# Design review: a minibinder against bacterial guanylate kinase

The binder covers a patch of bacterial guanylate kinase made up of a helical face, neighboring strands and the loops around them. The helical face mixes charged side chains with nonpolar ones, while the strands and loops add hydrophobic surface, acidic groups and exposed backbone.

Target sequence: MGSWRQSASPRTGGCAASARSRRRPSSPPSHDRPLGRLIVVSGPSGAGKSSVVEGLAKLLPFHFSVSMTTREARPGEVEGVDYRFVDRRRFQEAVAAGDLVEWAEYGGNLYGTPWDEVTGPRHRGQDVLLDIELVGARNVKHAYPEAIMIFIAPPDLAELERRLRARGDTSDADIARRLEVARLQMAEAPGLFEHLVVNDDLGAAVGQVAGILGVVPDPGGPS

Starting binder sequence: MEEKYKEVLSEENYKYLLKAIKKYKEGNVDLNFLIQVMRILFRSDGIPEEEFEKYLKEFLKEI

This is the structural model for those sequences.
């Protein structure tokens, strides 16, 4: 992976001495590094996406993209780490300026991925991971067909329900709504995602994602 | 074809199985992805893995 991305202009302009007219390579091209990969992780609320991403971060380097949101920060959330918190006017200005790779509305608030969370790191050869919902993932895949699309799923809906209830802050009605959304997401995902990872055992799920990304999996895996 | 699943799955999960199959056919992404979604839905309705495997074998013959 590390050596690929071919998007630089036609090649290498550096060349023989006759001119520059001569195409001598007198300075290194600032853009000759292979681009980092674009990795999209999505999946139902409660499936364990953040735990899988956290485990993955221990195995290989990537830039975790910090989303922009109009939601107010919760206690303990940190600007520039959890989100870039902006008001709706500033968010809409970013949309109008074309500053977002993708954006969507969720729960009355706007969420989006700034271009500078993606473009800069990729040009420096860093893999970039986006943890976004399905609509945003679809937009990214449309704009970047080469994106690696990974869907994290629970082993079954009973386990998803158990995980949601364990948070202790979700009403029965909200749990029912989230389970319905999860069913819809799982039904829509086959047309968009190329990799499904069932998060039953966290270590196995992390290992499976790492294997998709080119870290050689344990030969004793299921087969 | 899909009609045989109607008598095995809950009405809700049958509806989403049909949607998943349709989306897979439209996108033609990864068949293993669809198989895993099918397994999740069947397991969610209490269908044992051995019984699911029989439905899966038949499904794979039809694709």
């Amino acid at each position: 992976m590390g050596s690929w991305r071919q998007s630089a202009s036609p090649r290498t302009g550096g060349c023989a001495a006759s001119a520059r007219s001569r195409r001598r390579p007198s300075s290194p091209p600032s853009h000759d590094r292979p681009l980092g990969r674009l990795i999209v992780v999505s999946g139902p609320s409660g499936a364990g996406k953040s735990s899988v991403v956290e485990g993955l971060a221990k195995l290989l380097p990537f830039h975790f993209s910090v989303s922009m949101t109009t939601r107010e920060a919760r206690p303990g959330e940190v600007e520039g780490v959890d989100y870039r918190f902006v008001d709706r006017r500033r968010f809409q200005e970013a949309v109008a300026a074309g500053d977002l790779v993708e954006w969507a509305e969720y729960g009355g608030n706007l969420y989006g991925t700034p271009w500078d969370e993606v473009t800069g790191p990729r040009h420096r050869g860093q893999d970039v991971l986006l943890d976004i919902e399905l609509v945003g993932a679809r937009n990214v895949k449309h704009a970047y067909p080469e994106a690696i699309m990974i869907f994290i799923a629970p082993p079954d809906l009973a386990e998803l329900e158990r995980r949601l209830r364990a948070r202790g802050d979700t009403s029965d009605a909200d749990i029912a709504r989230r389970l319905e959304v999860a069913r819809l997401q799982m039904a829509e995902a086959p047309g968009l995602f190329e990799h499904l990872v069932v998060n039953d055992d966290l270590g196995a799920a992390v290992g499976q994602v790492a294997g998709i990304l080119g870290v050689v999996p344990d030969p004793g895996g299921p087969s | 074809m899909e009609e045989k699943y109607k008598e095995v799955l809950s009405e809700e999960n049958y509806k989403y199985l049909l949607k998943a199959i349709k989306k897979y056919k439209e996108g033609n992404v990864d068949l293993n992805f669809l198989i895993q979604v099918m397994r999740i839905l069947f397991r969610s309705d209490g269908i044992p893995e051995e019984e699911f495997e029989k439905y899966l074998k038949e499904f794979l013959k039809e694709i």

In the 63-residue starting design, helix 2 runs along the target from Glu180 to Glu188. Helix 3 covers the target's Met186, the stretch from Ala189 to Leu196, and the region around Pro155. All structures and binding outcomes here are predicted by computation, and none is measured.

Each variant is built on the best design so far, called the parent, and compared with it. Substitutions are always in the binder, and residues numbered above 150 belong to the target.

## 1. Phe33Ile

The Phe33Ile variant, set against the starting design, is predicted to be a stronger binder. Phe33, on helix 3, rests against the target's Phe151, Ala189, Pro190, Phe193, Glu194, His195 and Leu196. Isoleucine gives up the two phenylalanines and keeps the rest. The target's Pro190 also loses its contact with binder Val29 and gains Leu34 and Val37, so a smaller nonpolar side chain may let helix 3 settle more closely. This variant becomes the parent.

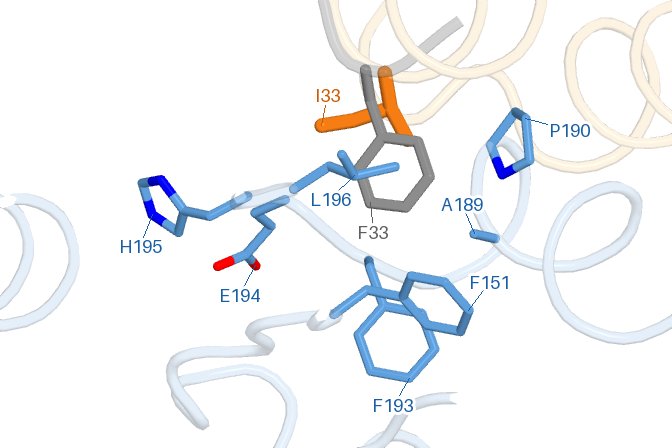
Phe33Ile, with the old side chain in gray, the new one in orange, and target residues including Phe151, Pro190, Phe193 and Leu196 in blue. In every panel, a dashed line is a polar contact in that particular model; the text follows the consensus of the predictions, so the two can differ.

## 2. Val29Leu

The binder bearing Val29Leu is predicted to underperform the parent by a wide margin. Val29 lies in the loop before helix 3, nestled against the target's Gly191, Leu192 and Glu194. With leucine, the binder cannot be placed reliably on the target. Both residues are hydrophobic, which points to the extra length or different branching as the likely problem. Val29 stays.

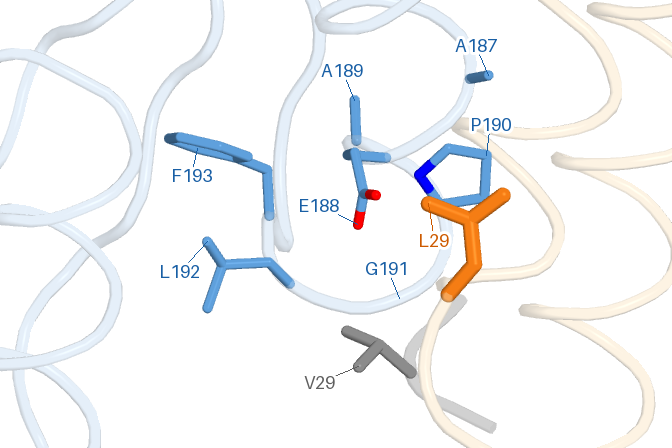
Val29Leu, overlaid on the parent's pose, beside target residues Ala187 through Phe193.

## 3. Lys15Arg

The Lys15Arg variant's modelled grip on the target is about as tight as before. Lys15, on helix 2, forms a salt bridge with the target's Glu180, whereas arginine finds no lasting partner. The bridge appears to contribute little, as is common for ion pairs exposed to water. The parent is unchanged.

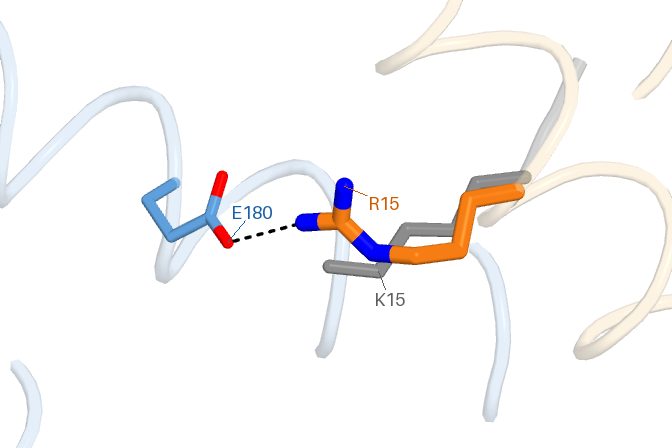
Lys15Arg with the target's Glu180.

## 4. Asp30Ser/Ile33Phe

Set against the parent, Asp30Ser/Ile33Phe is a stronger binder in the prediction. Loop residue Asp30 only grazes the target's Pro190 and Glu194, while serine sits against Glu194 and hydrogen-bonds to its backbone. The restored Phe33 regains the target's Phe151 and Phe193 but leaves Glu194. Binder Leu34 and Val37 come away from Pro190, and the Lys15 salt bridge disappears.

Trading a carboxylate near a glutamate for a hydrogen-bonding hydroxyl is a plausible benefit, particularly since phenylalanine fares worse than isoleucine in variant 1. Serine is not tested alone, however, so the gain belongs to the pair. Both substitutions carry forward.

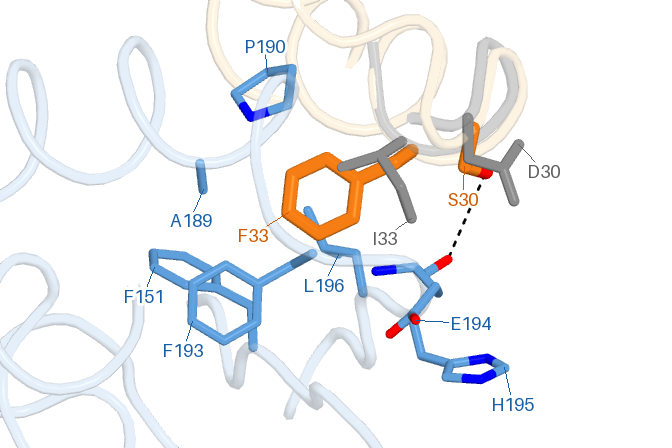
Asp30Ser/Ile33Phe among target residues including Phe151, Pro190, Phe193 and Glu194.

## 5. Ala20Ile/Gln36Phe

The binder bearing Ala20Ile/Gln36Phe falls far short of the parent in computed binding. Ala20, on helix 2, meets the target's Ala187, and Gln36, on helix 3, lies against Leu196 and hydrogen-bonds to its backbone. The variant yields no dependable model of the complex. Isoleucine may crowd a space suited to alanine, and a phenylalanine side chain cannot make the hydrogen bond. Either or both could be responsible, and neither is kept.

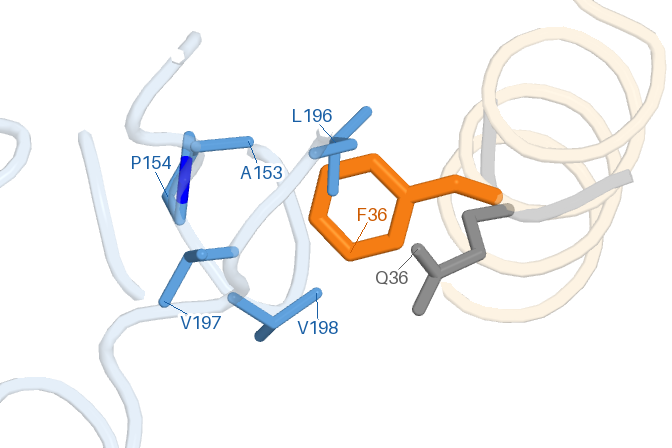
Gln36Phe, superimposed on the parent's pose, near the target's Ala153, Pro154, Leu196 and Val198.

## 6. Asn13Glu

The Asn13Glu variant's predicted grip is far looser than the parent's. Asn13, on helix 2, hydrogen-bonds to the target's Arg183. Glutamate might seem a natural partner for arginine, yet it leaves the binder's position uncertain. Its longer side chain may miss the hydrogen-bond geometry, or its charge may be unwelcome near binder Glu12 and target Glu180. Asn13 is retained.

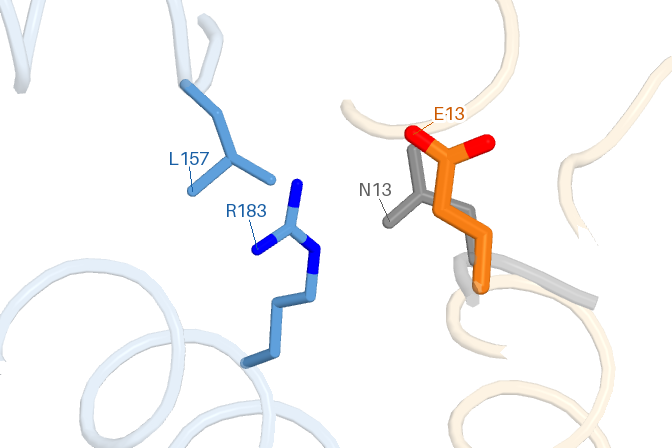
Asn13Glu, laid onto the parent's pose, with the target's Leu157 and Arg183.

## 7. Asn13Trp

Compared with the parent, Asn13Trp is expected to be a much weaker binder. A bulky indole replaces the small amide that bonds to the target's Arg183, and again no convincing bound arrangement emerges. Together with the glutamate result, this suggests that the position needs a compact, neutral hydrogen-bond acceptor. The substitution is dropped.

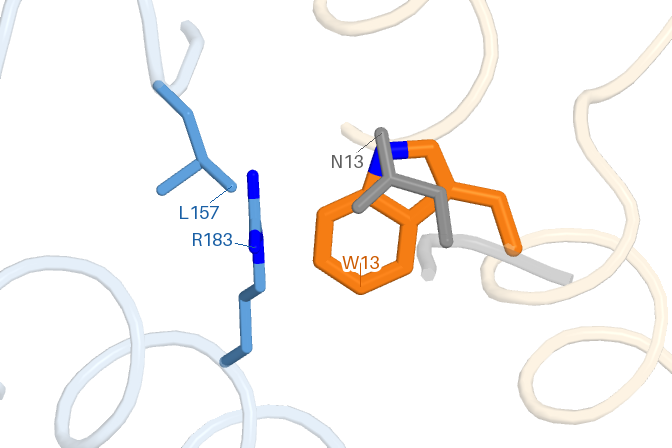
Asn13Trp beside the target's Leu157 and Arg183.

## 8. Lys23His

With Lys23His, the binder is predicted to underperform the parent badly. Lys23, on helix 2, lies along the target's Glu188 and forms a salt bridge with it. Histidine touches Pro190 and Gly191 instead, and binder Lys19 loses contact with the target's Leu184. Being shorter and mostly uncharged, histidine probably cannot stand in for the ion pair. The parent keeps Lys23.

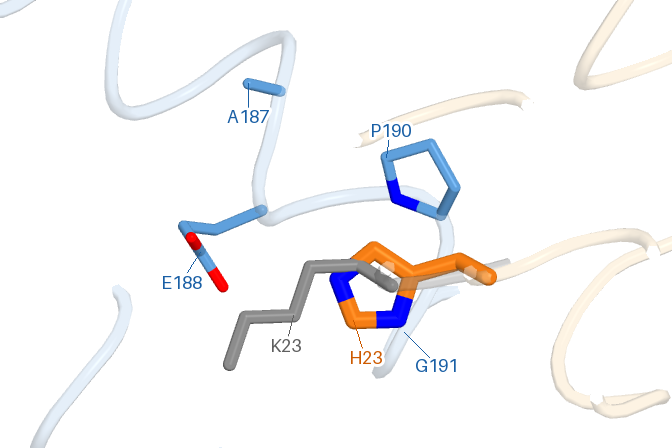
Lys23His with the target's Ala187, Glu188, Pro190 and Gly191.

## 9. Phe33Asn

The Phe33Asn variant's computed hold on the target is much looser than before. In the parent, Phe33 contacts a largely nonpolar patch formed by the target's Phe151, Ala189, Pro190, Phe193, His195 and Leu196. Asparagine gives no reliable placement. A polar amide is presumably costly to bury there, so reducing the size of this side chain is not enough by itself. The parent stands.

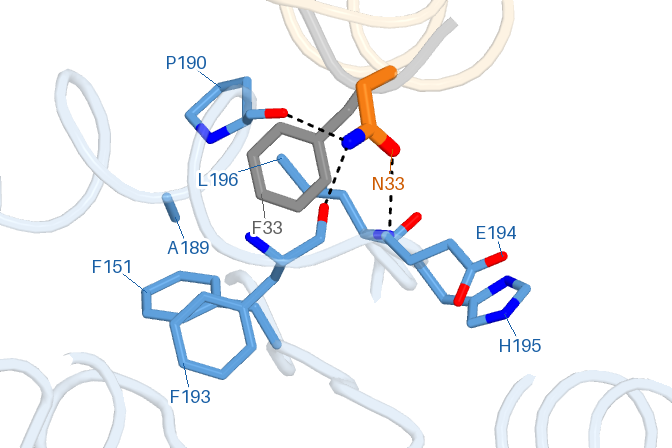
Phe33Asn at the target patch that includes Phe151, Pro190, Phe193 and Leu196.

## 10. Lys15Ser/Lys23Arg

The Lys15Ser/Lys23Arg variant is modelled as a roughly equivalent binder to the parent. Lys15 only brushes the target's Glu180 in this parent, and serine makes no consistent contact. Arg23 preserves both the packing and the salt bridge with the target's Glu188, although binder Lys19 loses its own bridge to that residue. Read alongside Lys23His, the result suggests that length and positive charge are what matter at position 23. Neither substitution is adopted.

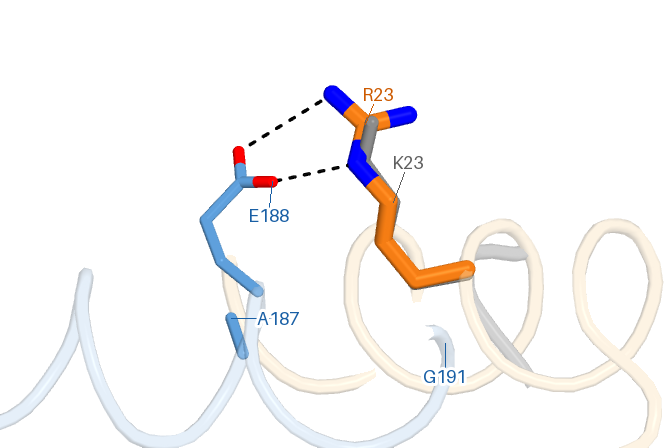
Lys23Arg near the target's Ala187, Glu188 and Gly191.

## 11. Tyr16Phe

The binder bearing Tyr16Phe performs far below the parent in the prediction. Tyr16, on helix 2, lies across the target's Glu180, Arg183, Leu184 and Ala187 and hydrogen-bonds to Glu180. Phenylalanine lacks only the hydroxyl, yet the complex can no longer be modelled with confidence. That hydrogen bond is therefore likely to help anchor the helix. Tyr16 stays.

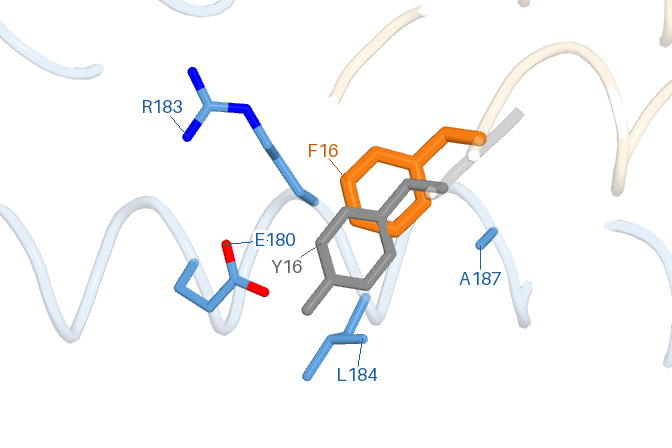
Tyr16Phe with the target's Glu180, Arg183, Leu184 and Ala187.

## 12. Lys19Glu

The Lys19Glu variant's expected grip is far weaker than before. Lys19, on helix 2, stretches over the target's Leu184, Ala187 and Glu188 and pairs with the Glu188 carboxylate. Reversing the charge leaves no well-defined binding mode. Variant 10 loses the same salt bridge without evident cost, so repulsion from Glu188 or poorer packing is a likelier cause than the missing bridge alone. Lys19 is kept.

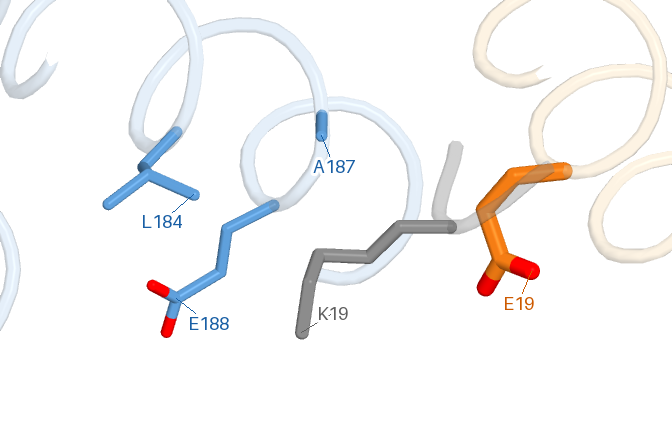
Lys19Glu beside the target's Leu184, Ala187 and Glu188.

## 13. Phe33Pro

The Phe33Pro variant, set against the parent, is predicted to bind more strongly. Proline gives up the target's Phe151, Ala189 and Phe193, retains Pro190, His195 and Leu196, and adds Glu194. Binder Leu34 and Val37 return to Pro190, as they do with isoleucine at position 33.

A compact nonpolar residue again seems to let its neighbors reach the surface. Proline often disrupts helices, but this one sits near the start of helix 3, where its ring is more easily tolerated. This variant, which still carries Ser30, becomes the parent.

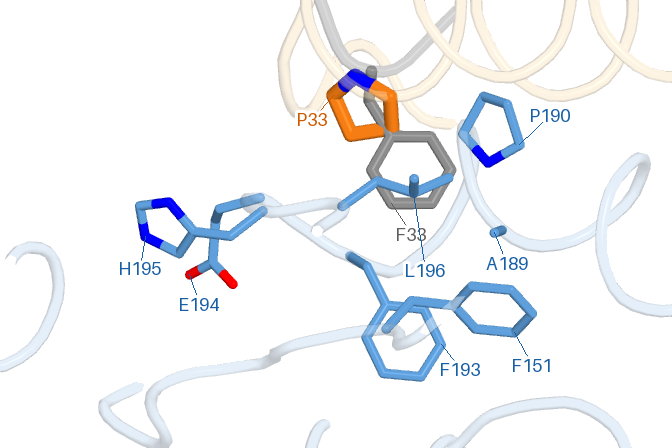
Phe33Pro among target residues including Pro190, Glu194, His195 and Leu196.

## 14. Tyr16Glu

The binder carrying Tyr16Glu trails the new parent by a large margin in modelled binding. Tyrosine still bonds to the target's Glu180 and covers Arg183, Leu184 and Ala187, whereas glutamate produces no trustworthy complex. The substitution removes the ring and would put a negative charge near Glu180, and both effects probably hurt. It is not carried forward.

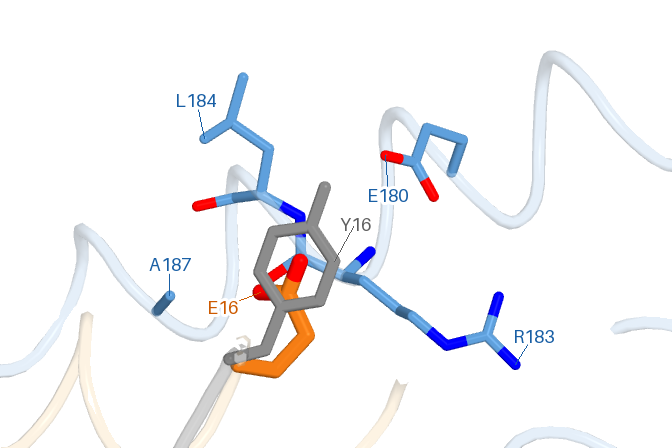
Tyr16Glu, overlaid on the parent's pose, with the target's Glu180, Arg183, Leu184 and Ala187.

## 15. Tyr24Ile/Leu34His

The Tyr24Ile/Leu34His variant's predicted grip is much looser than the parent's. Tyr24, on helix 2, lightly touches the target's Pro190 and Gly191, and isoleucine has no stable contact. On helix 3, His34 meets Pro190 as leucine does, but with a more polar ring.

Elsewhere, binder Ala20 and Lys23 lose their packing against Ala187 and Glu188 respectively, and binder Glu12 is no longer close to the like-charged Glu180. This pattern suggests that helix 2 shifts, though the contacts do not reveal which substitution is responsible. Both are discarded.

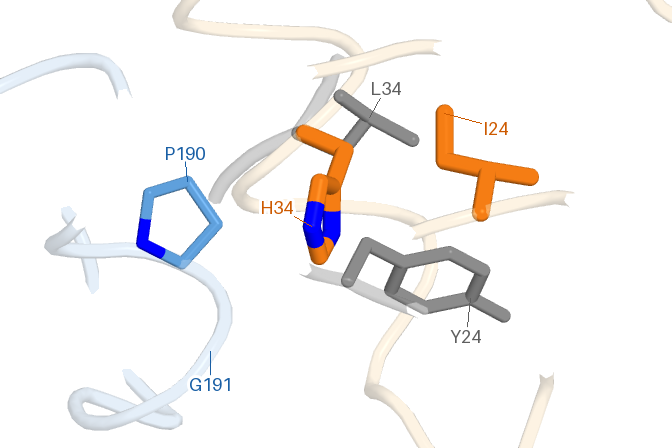
Tyr24Ile/Leu34His near the target's Pro190 and Gly191.

## The best design and what the target favors

The best design is variant 13, which differs from the start by Asp30Ser/Phe33Pro. Its interface is modelled with confidence, and it is predicted to bind far better than the starting design.

Final binder sequence: MEEKYKEVLSEENYKYLLKAIKKYKEGNVSLNPLIQVMRILFRSDGIPEEEFEKYLKEFLKEI

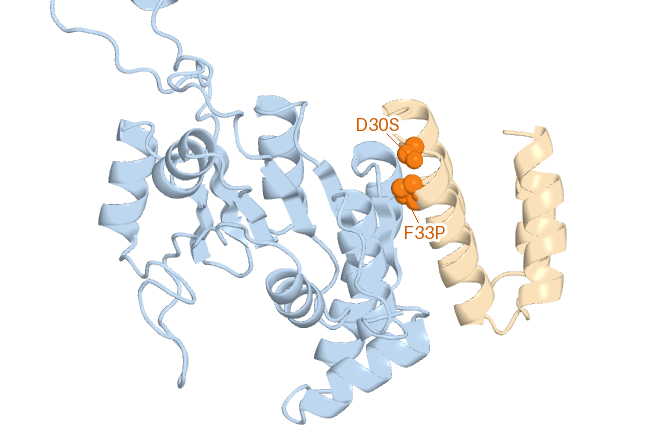
The final complex, with the target in pale blue, the binder in pale orange, and side chains that differ from the start as orange spheres.

On binder helix 2, the predictions favor precise polar partners: asparagine at 13 for the target's Arg183, tyrosine at 16 for Glu180, and long, positive side chains at 19 and 23 near Glu188. Position 15 appears tolerant.

In the loop and helix 3, they favor valine at 29 and a compact nonpolar residue at 33, with Leu34 and Val37 against the target's Pro190. Proline and isoleucine each beat phenylalanine at 33, but they are not compared directly. Ser30 adds a hydrogen bond to the backbone of the target's Glu194, though its contribution is not isolated. Binder Ile40, Arg43 and Ser44 extend the interface toward the target's Pro155, Asp156, Leu157 and Asp200, and remain untested.

The predictions argue against acidic residues at 13, 16 or 19, tryptophan at 13, removal of the Tyr16 hydroxyl, histidine at 23, leucine at 29 and a polar amide at 33. Added bulk at 20 and 36 is disfavored as a pair, as is Tyr24Ile/Leu34His.